# A minibinder on the helical face of ribonuclease VapC

The surface of ribonuclease VapC covered by this binder was built from helices and the loops beside them. It offered a patch of aliphatic side chains, bordered by arginines and lysines, with an asparagine and a proline along one edge. The binder was a helical miniprotein of 79 residues.

Target sequence: MFIIETDVIYAVMKREDPLKSRARLILRKARKLYCSSATLVEVLSVLKALGEFESIAPKIGVLGNLPNIGFLPVTPEIADKAARIHLKKQLTFFDSFYAATALALDATLVSSDTAFEGVPGLKYMPISEYVSEVLGESIT

Starting binder sequence: SDVMYKALVQMSRNGFITAENAVTLADWLFPEEEQEAIQKELIKAVKSSGLSKGSRKSRIKAYKKLFKALLAEQAAANQ

Predicted starting complex, target first:
Amino acid sequence: MFIIETDVIYAVMKREDPLKSRARLILRKARKLYCSSATLVEVLSVLKALGEFESIAPKIGVLGNLPNIGFLPVTPEIADKAARIHLKKQLTFFDSFYAATALALDATLVSSDTAFEGVPGLKYMPISEYVSEVLGESIT
Amino acid sequence: SDVMYKALVQMSRNGFITAENAVTLADWLFPEEEQEAIQKELIKAVKSSGLSKGSRKSRIKAYKKLFKALLAEQAAANQ
């Protein structure tokens, strides 16, 4: 079970992003992925902060047309775990939710952020490794 | 194989996606050099669908309009 987070989702929604080609490859080729519903909140928050909310946010519902992505709920149990990770300063606020979700499901978190390597018990895979080893695709 | 490409074509064929949402996904997931080919395949899928004649005509018109606008926006951004 593989969980992606905001860096993949946001990269395809932006006009330009260093991850855009890899994120496109992941979303186009992966058979099944999961994503925390907290990613939707983070994307909207980032768009608001960047002054891009009006142009992109009305399209957030289009993510529901991705047949290969399951959106996972943020349960009270997951939120409690995320808060503890964040209080220990292991991860930033939103990243703590992604780690907590992956830990609760014994899933592998796919991300560009190496901060996840330091979370005890978390299965972490860099995006480049997911593309090359799981998808069998060349990194460009 | 391209899971999303196949899914997008099939959703267009069976009417499970609006033309607006399909074009948004095409913009997000496919580079601009692939967009003309995507447009042709989505229109082809609608033409060969089991949808009503009115629905097929309406969807093809929407795809042509929306992709024309998308490609024009991309051409302007590259200048």

All structures and binding changes described here were predicted by computation, and none was observed in an experiment.

In the starting complex, the binder's second helix lay across the target's V12, M13, L27, V62 and L63. Its first helix ran past the target's R28 and P67, while its D2 and E34 formed salt bridges with R28. Every mutation below was made in the binder, and each mutant was compared with the reference, meaning the best design up to that point.

## The first helix and the edge of the site

V3L, near the start of the first helix, was predicted to leave binding about the same. Valine had rested against the target's K29 and shared a backbone hydrogen bond with R28. Leucine gave up these contacts and reached the target's R31 instead. The longer side chain seemed to exchange one set of peripheral contacts for another, and the starting design remained the reference.

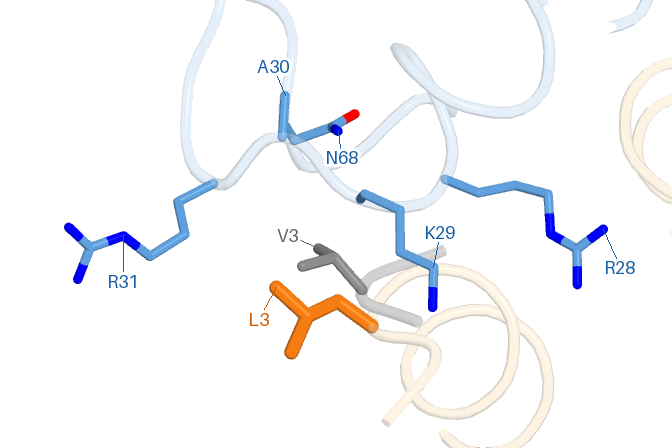
V3L beside target R28, K29, A30, R31 and N68, with the old side chain gray, the new one orange and target residues blue. The close-ups each come from a single predicted structure, whose polar contacts are dashed; a bond that most other predictions lack is treated as absent in the text.

M11Q, farther along the same helix, was predicted to improve binding. Methionine had only grazed the target's N65, whereas glutamine hydrogen-bonded to both its backbone and its side chain. The binder's N21 lost its own bond to N65, but the backbone of binder F16 gained one, and binder V3 met the target's N68. An amide can both donate and accept hydrogen bonds, which probably made it a better partner for this polar edge. The mutant became the reference.

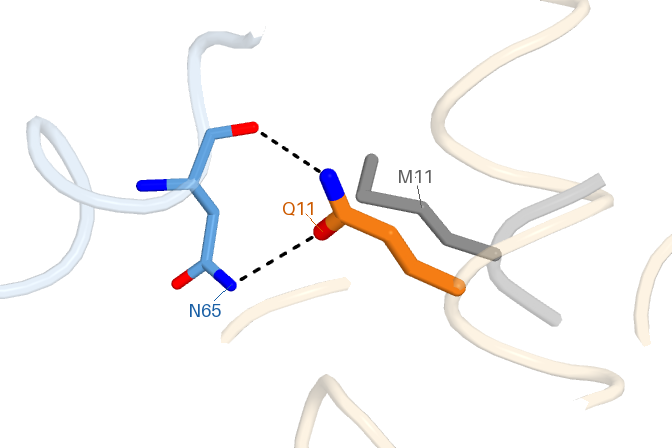
M11Q next to target N65.

Q11R made little difference to predicted binding. Arginine kept the bond to the backbone of target N65, lost the one to its side chain, and leaned on target P67. Smaller rearrangements followed in the binder's second helix and the loop before it. Glutamine was retained, but the result suggested that another long hydrogen-bond donor could serve here.

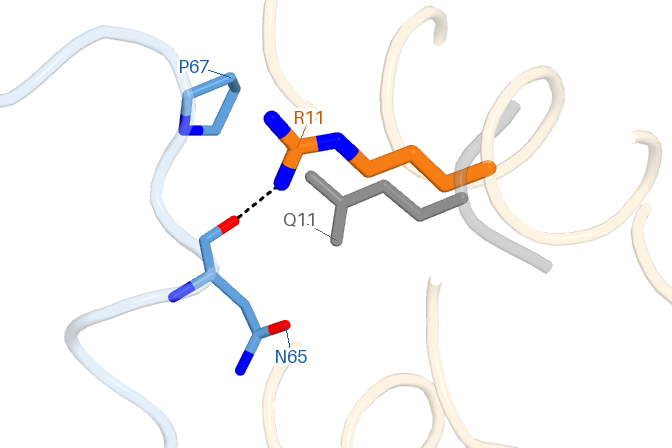
Q11R with target N65 and P67.

## The second helix and the loop after it

T24D, in the second helix, was predicted to impair binding. Threonine had lain against the target's K59 and V62. Aspartate kept those contacts and added a salt bridge to K59, yet the mutant was set aside. Exposed salt bridges often contribute little, and this one may not have repaid the cost of stripping water from a carboxylate beside a valine.

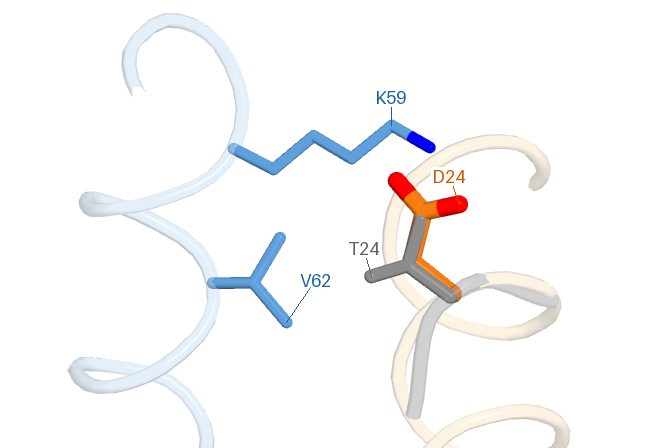
T24D alongside target K59 and V62.

At the next position, L25R was also predicted to impair binding. Leucine had packed against the target's V62, and arginine touched both V62 and L66. Polar contacts were reshuffled: binder D27 paired with target R15 and binder N21 bonded to target N65, while binder Q11 lost its bond to the N65 side chain and binder V3 lost its backbone bond to target R28. Arginine's aliphatic stem could partly imitate leucine, but its charged tip was probably ill suited to these nonpolar neighbors. Leucine stayed.

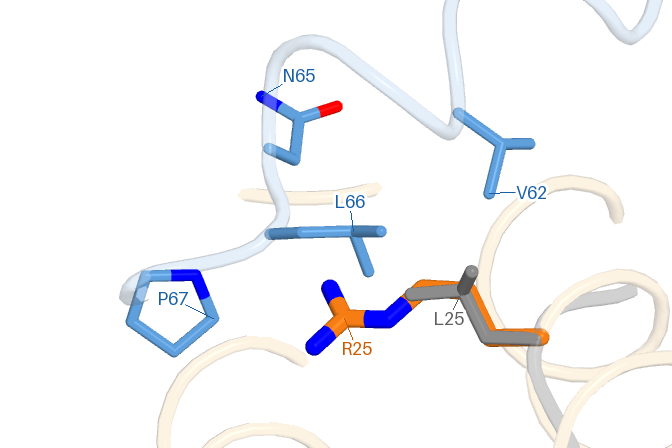
L25R among target V62, N65, L66 and P67.

For F30D, in the loop after the second helix, the prediction was impaired binding. Phenylalanine had rested on the target's R28, with its backbone hydrogen-bonded to R24. Aspartate preserved the backbone bond and replaced the packing with a salt bridge to R28. That arginine already had the binder's D2 and E34 as partners, so another acid may have brought more repulsion than benefit. Binder V3 and F16 also lost contacts with target N68 and N65, respectively, and the reference was unchanged.

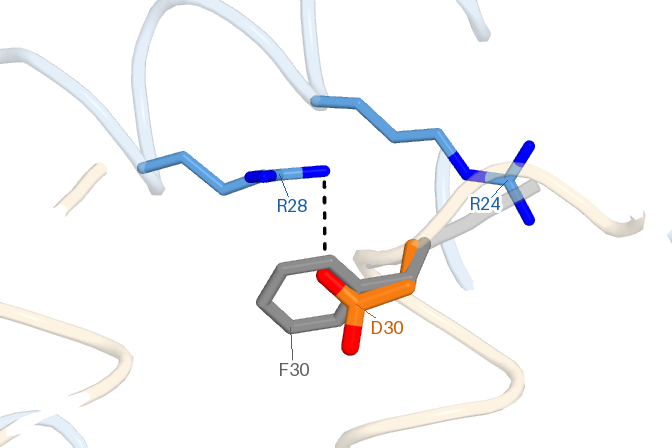
F30D near target R24 and R28.

L29M, at the end of the second helix, was predicted to have essentially no effect on binding. Leucine had touched the target's V12, L27 and R28. Methionine held on to V12 and L27 but not R28, and the binder's M4 picked up a contact with L27. A flexible hydrophobic chain of similar size appeared to be an adequate substitute, though it gave no reason to replace leucine.

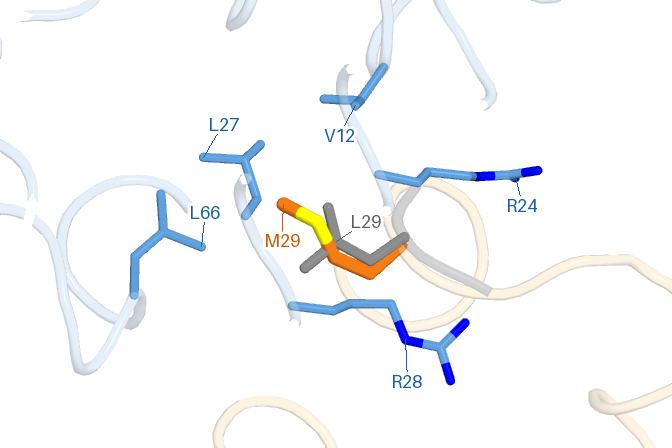
L29M surrounded by target V12, R24, L27, R28 and L66.

F30A was predicted to improve binding. Alanine lost the ring's contact with the target's R28 but kept the backbone bond to R24. Around it the interface shifted: binder V3 settled against target R28 and P67, and binder L25 reached target L66. Meanwhile binder M4 withdrew from L66 and P67, and binder F16 lost its backbone bond to target N65. Removing the bulky ring may have let the helices seat more comfortably. This mutant, carrying M11Q and F30A, became the reference.

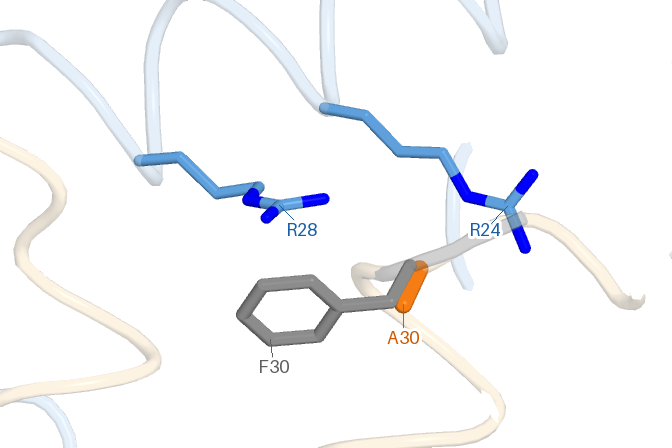
F30A with target R24 and R28.

## The first helix and the loop after it

M4Y, in the first helix, was predicted to impair binding severely. Tyrosine touched the target's R28 just as methionine had, and binder D2 gained a salt bridge with target K29. The neighboring binder residue V3, however, lost its packing against R28 and P67. A rigid aromatic ring probably could not fit where the flexible methionine had, and displaced the start of the helix. Methionine was kept.

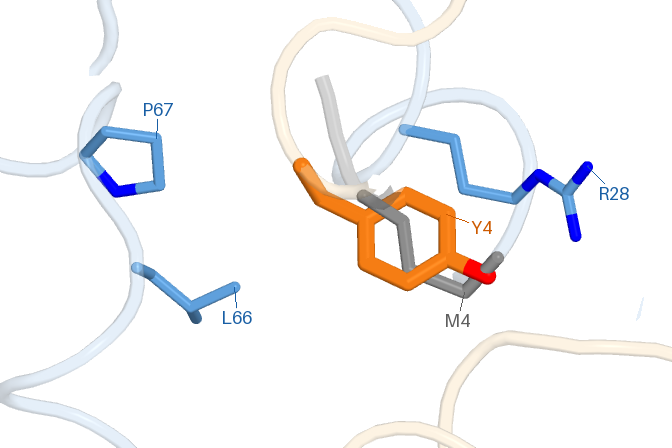
M4Y beside target R28, L66 and P67.

With F16T, in the loop between the first and second helices, binding was predicted to improve. Both the old and new residues merely brushed the target's N65, and the only change noted elsewhere was that binder L29 lost contact with target V12. The contacts did not explain the gain, although a small polar residue may have suited the loop itself. F16T joined M11Q and F30A in the reference.

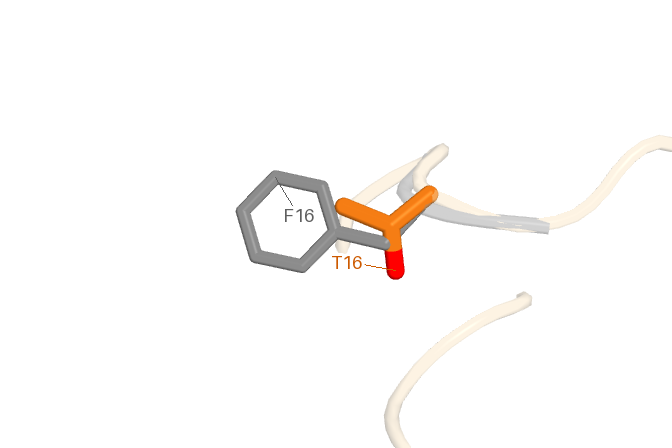
F16T, with no target residue near enough to be drawn.

The adjacent mutation I17L was predicted to impair binding. Both isomers packed against the target's N65, and no other contact changed, so the cause was not evident. Isoleucine branches closer to the backbone and may have supported the loop's shape better. It remained in place.

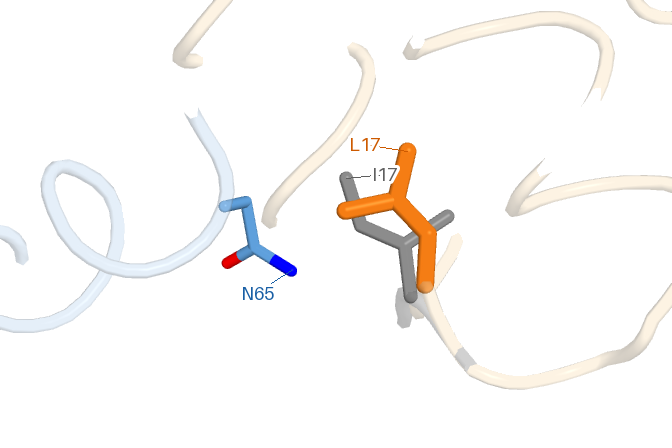
I17L against target N65.

## The nonpolar patch and its borders

L25N was predicted to impair binding sharply. In the reference, this second-helix leucine lay against the target's V62 and L66. With asparagine, the binder could not be placed reliably on the target, so no new contacts could be assigned. A short polar side chain presumably failed to supply the hydrophobic packing needed here, and the mutant was dropped.

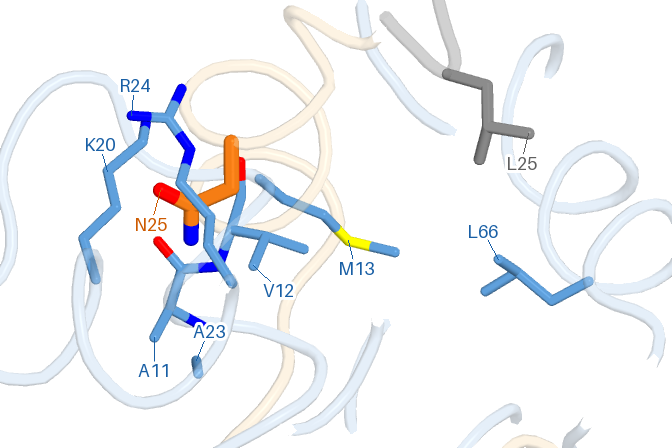
The L25N mutant overlaid on the reference pose, with target A11, V12, M13, K20, A23, R24 and L66.

A large impairment of binding was predicted for L29V. Leucine had by now come to pack on the target's L27 and R28, with a backbone hydrogen bond to R28. Valine retained only the packing on R28, and binder V3 lost its packing on target R28 and P67. Since methionine had been tolerated, reach seemed to matter: leucine and methionine both extended to target L27, while the shorter, β-branched valine did not. Leucine was retained.

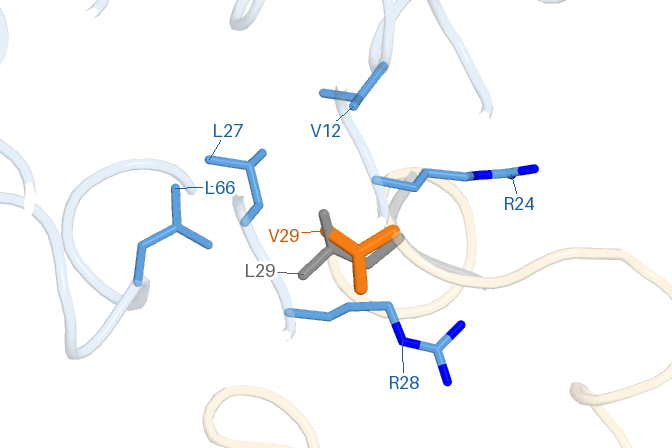
L29V with target V12, R24, L27, R28 and L66.

N21Y, early in the second helix, left predicted binding roughly unchanged. Asparagine had touched the target's V62, and tyrosine spread across K59, G61 and V62. The broader contact brought no clear benefit, perhaps because it lay at the exposed rim, and the reference kept asparagine.

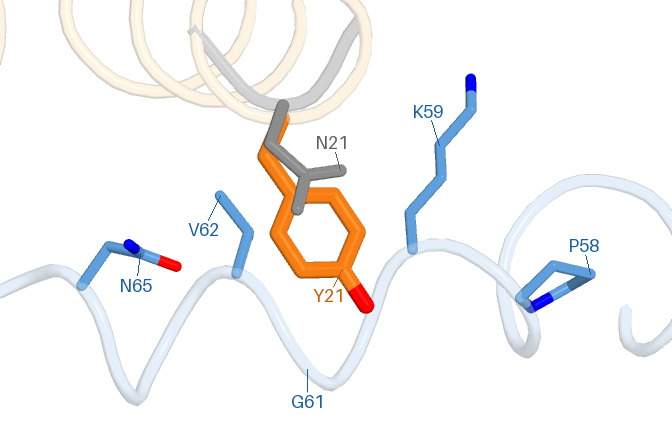
N21Y near target P58, K59, G61, V62 and N65.

L25S was predicted to impair binding greatly. Leucine's packing against the target's V62 and L66 again gave way to a complex with no dependable arrangement, and the mutant was discarded. The series at this position suggested a need for nonpolar bulk, which arginine's stem supplied in part and asparagine and serine scarcely at all.

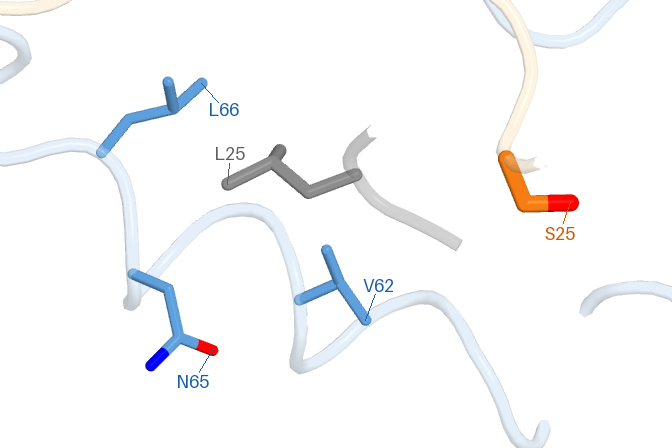
The L25S mutant superimposed on the reference pose, with target V62, N65 and L66.

A30T, in the loop after the second helix, was predicted to impair binding substantially. The backbone bond to the target's R24 survived, and binder L29 regained target V12, but binder V3 lost its packing on target R28. These modest shifts hardly accounted for so large an effect. Alanine stayed, having now outperformed phenylalanine and threonine, while aspartate had fallen below phenylalanine. The loop probably favored a very small side chain.

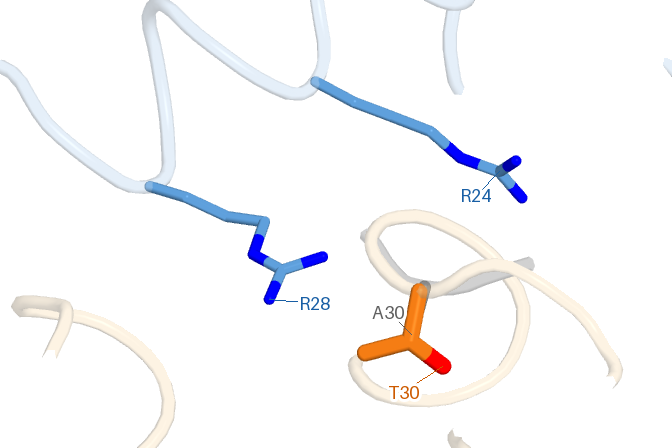
A30T next to target R24 and R28.

Back in the first helix, Q11T was predicted to impair binding. Glutamine had bonded to the backbone and side chain of the target's N65, whereas threonine made no lasting contact with the target. Polarity alone was apparently insufficient. Glutamine, which was kept, and arginine combined it with enough length to reach the N65 backbone.

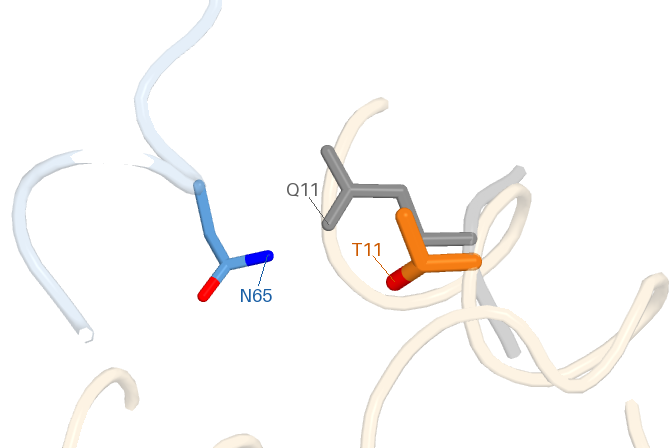
Q11T and target N65.

W28E, in the second helix, was predicted to impair binding heavily. Tryptophan had covered the target's V12, M13, K59, V62 and L63. Glutamate lost this packing, while keeping the backbone bond to target R24 and forming a salt bridge with K59. Binder D27 also paired with target R15, and binder L29 touched target V12 and L66. These gains evidently could not make up for uncovering the nonpolar patch, and the mutant was not adopted.

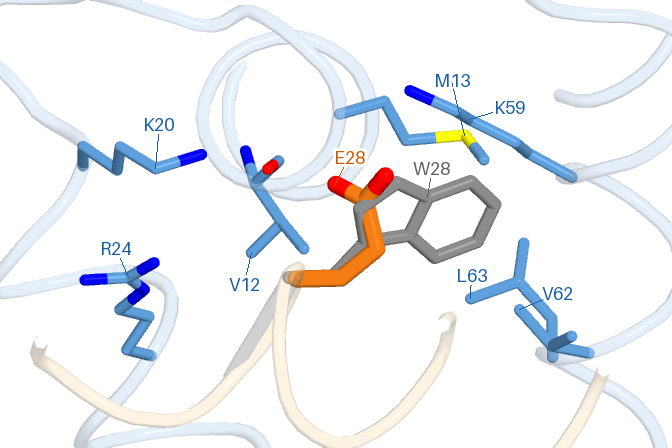
W28E among target V12, M13, K20, R24, K59, V62 and L63.

W28F was predicted to bind about as well as the reference. Phenylalanine no longer reached the target's L63, but it covered V12, M13, K59 and V62 and preserved the backbone bond to R24. The patch therefore seemed to need a large hydrophobic ring more than tryptophan in particular. The reference kept tryptophan.

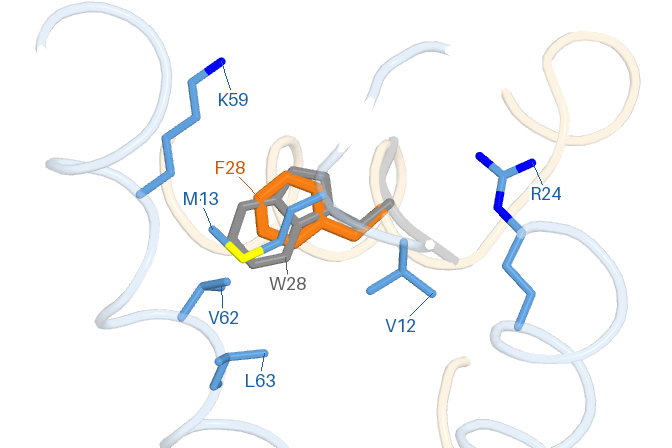
W28F against target V12, M13, R24, K59, V62 and L63.

## The interface as a whole

The best design carried M11Q, F16T and F30A. It was predicted to bind far better than the starting design, and its interface was modelled with confidence.

Final binder sequence: SDVMYKALVQQSRNGTITAENAVTLADWLAPEEEQEAIQKELIKAVKSSGLSKGSRKSRIKAYKKLFKALLAEQAAANQ

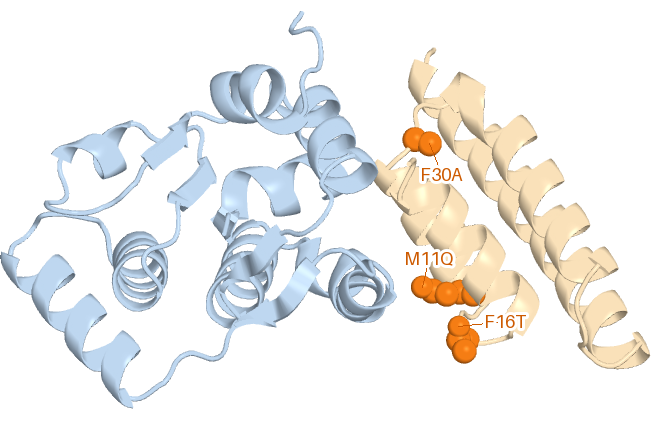
The final complex, with the target pale blue, the binder pale orange and the side chains that differ from the start shown as orange spheres.

The predictions favored a hydrophobic core supplied by the binder's second helix. This meant tryptophan or phenylalanine at position 28 over the target's V12, M13 and V62, leucine at 25 against V62 and L66, and leucine or methionine at 29 to reach L27. At the polar edge, they favored a long hydrogen-bond donor at binder position 11, such as glutamine, directed at target N65.

Around that core, the preferred binder residues were alanine at 30, whose backbone bonded to target R24, flexible methionine at 4, threonine at 24 and, for less clear reasons, threonine at 16 and isoleucine at 17. Positions 3 and 21 tolerated the larger residues tried without gaining from them.

The predictions argued against polar residues at binder position 25, a shortened side chain at 11 or 29, tyrosine at 4 and extra bulk at 30. They also argued against adding acids simply to match the target's basic border: at binder positions 24, 28 and 30, each formed a salt bridge and each was predicted to impair binding.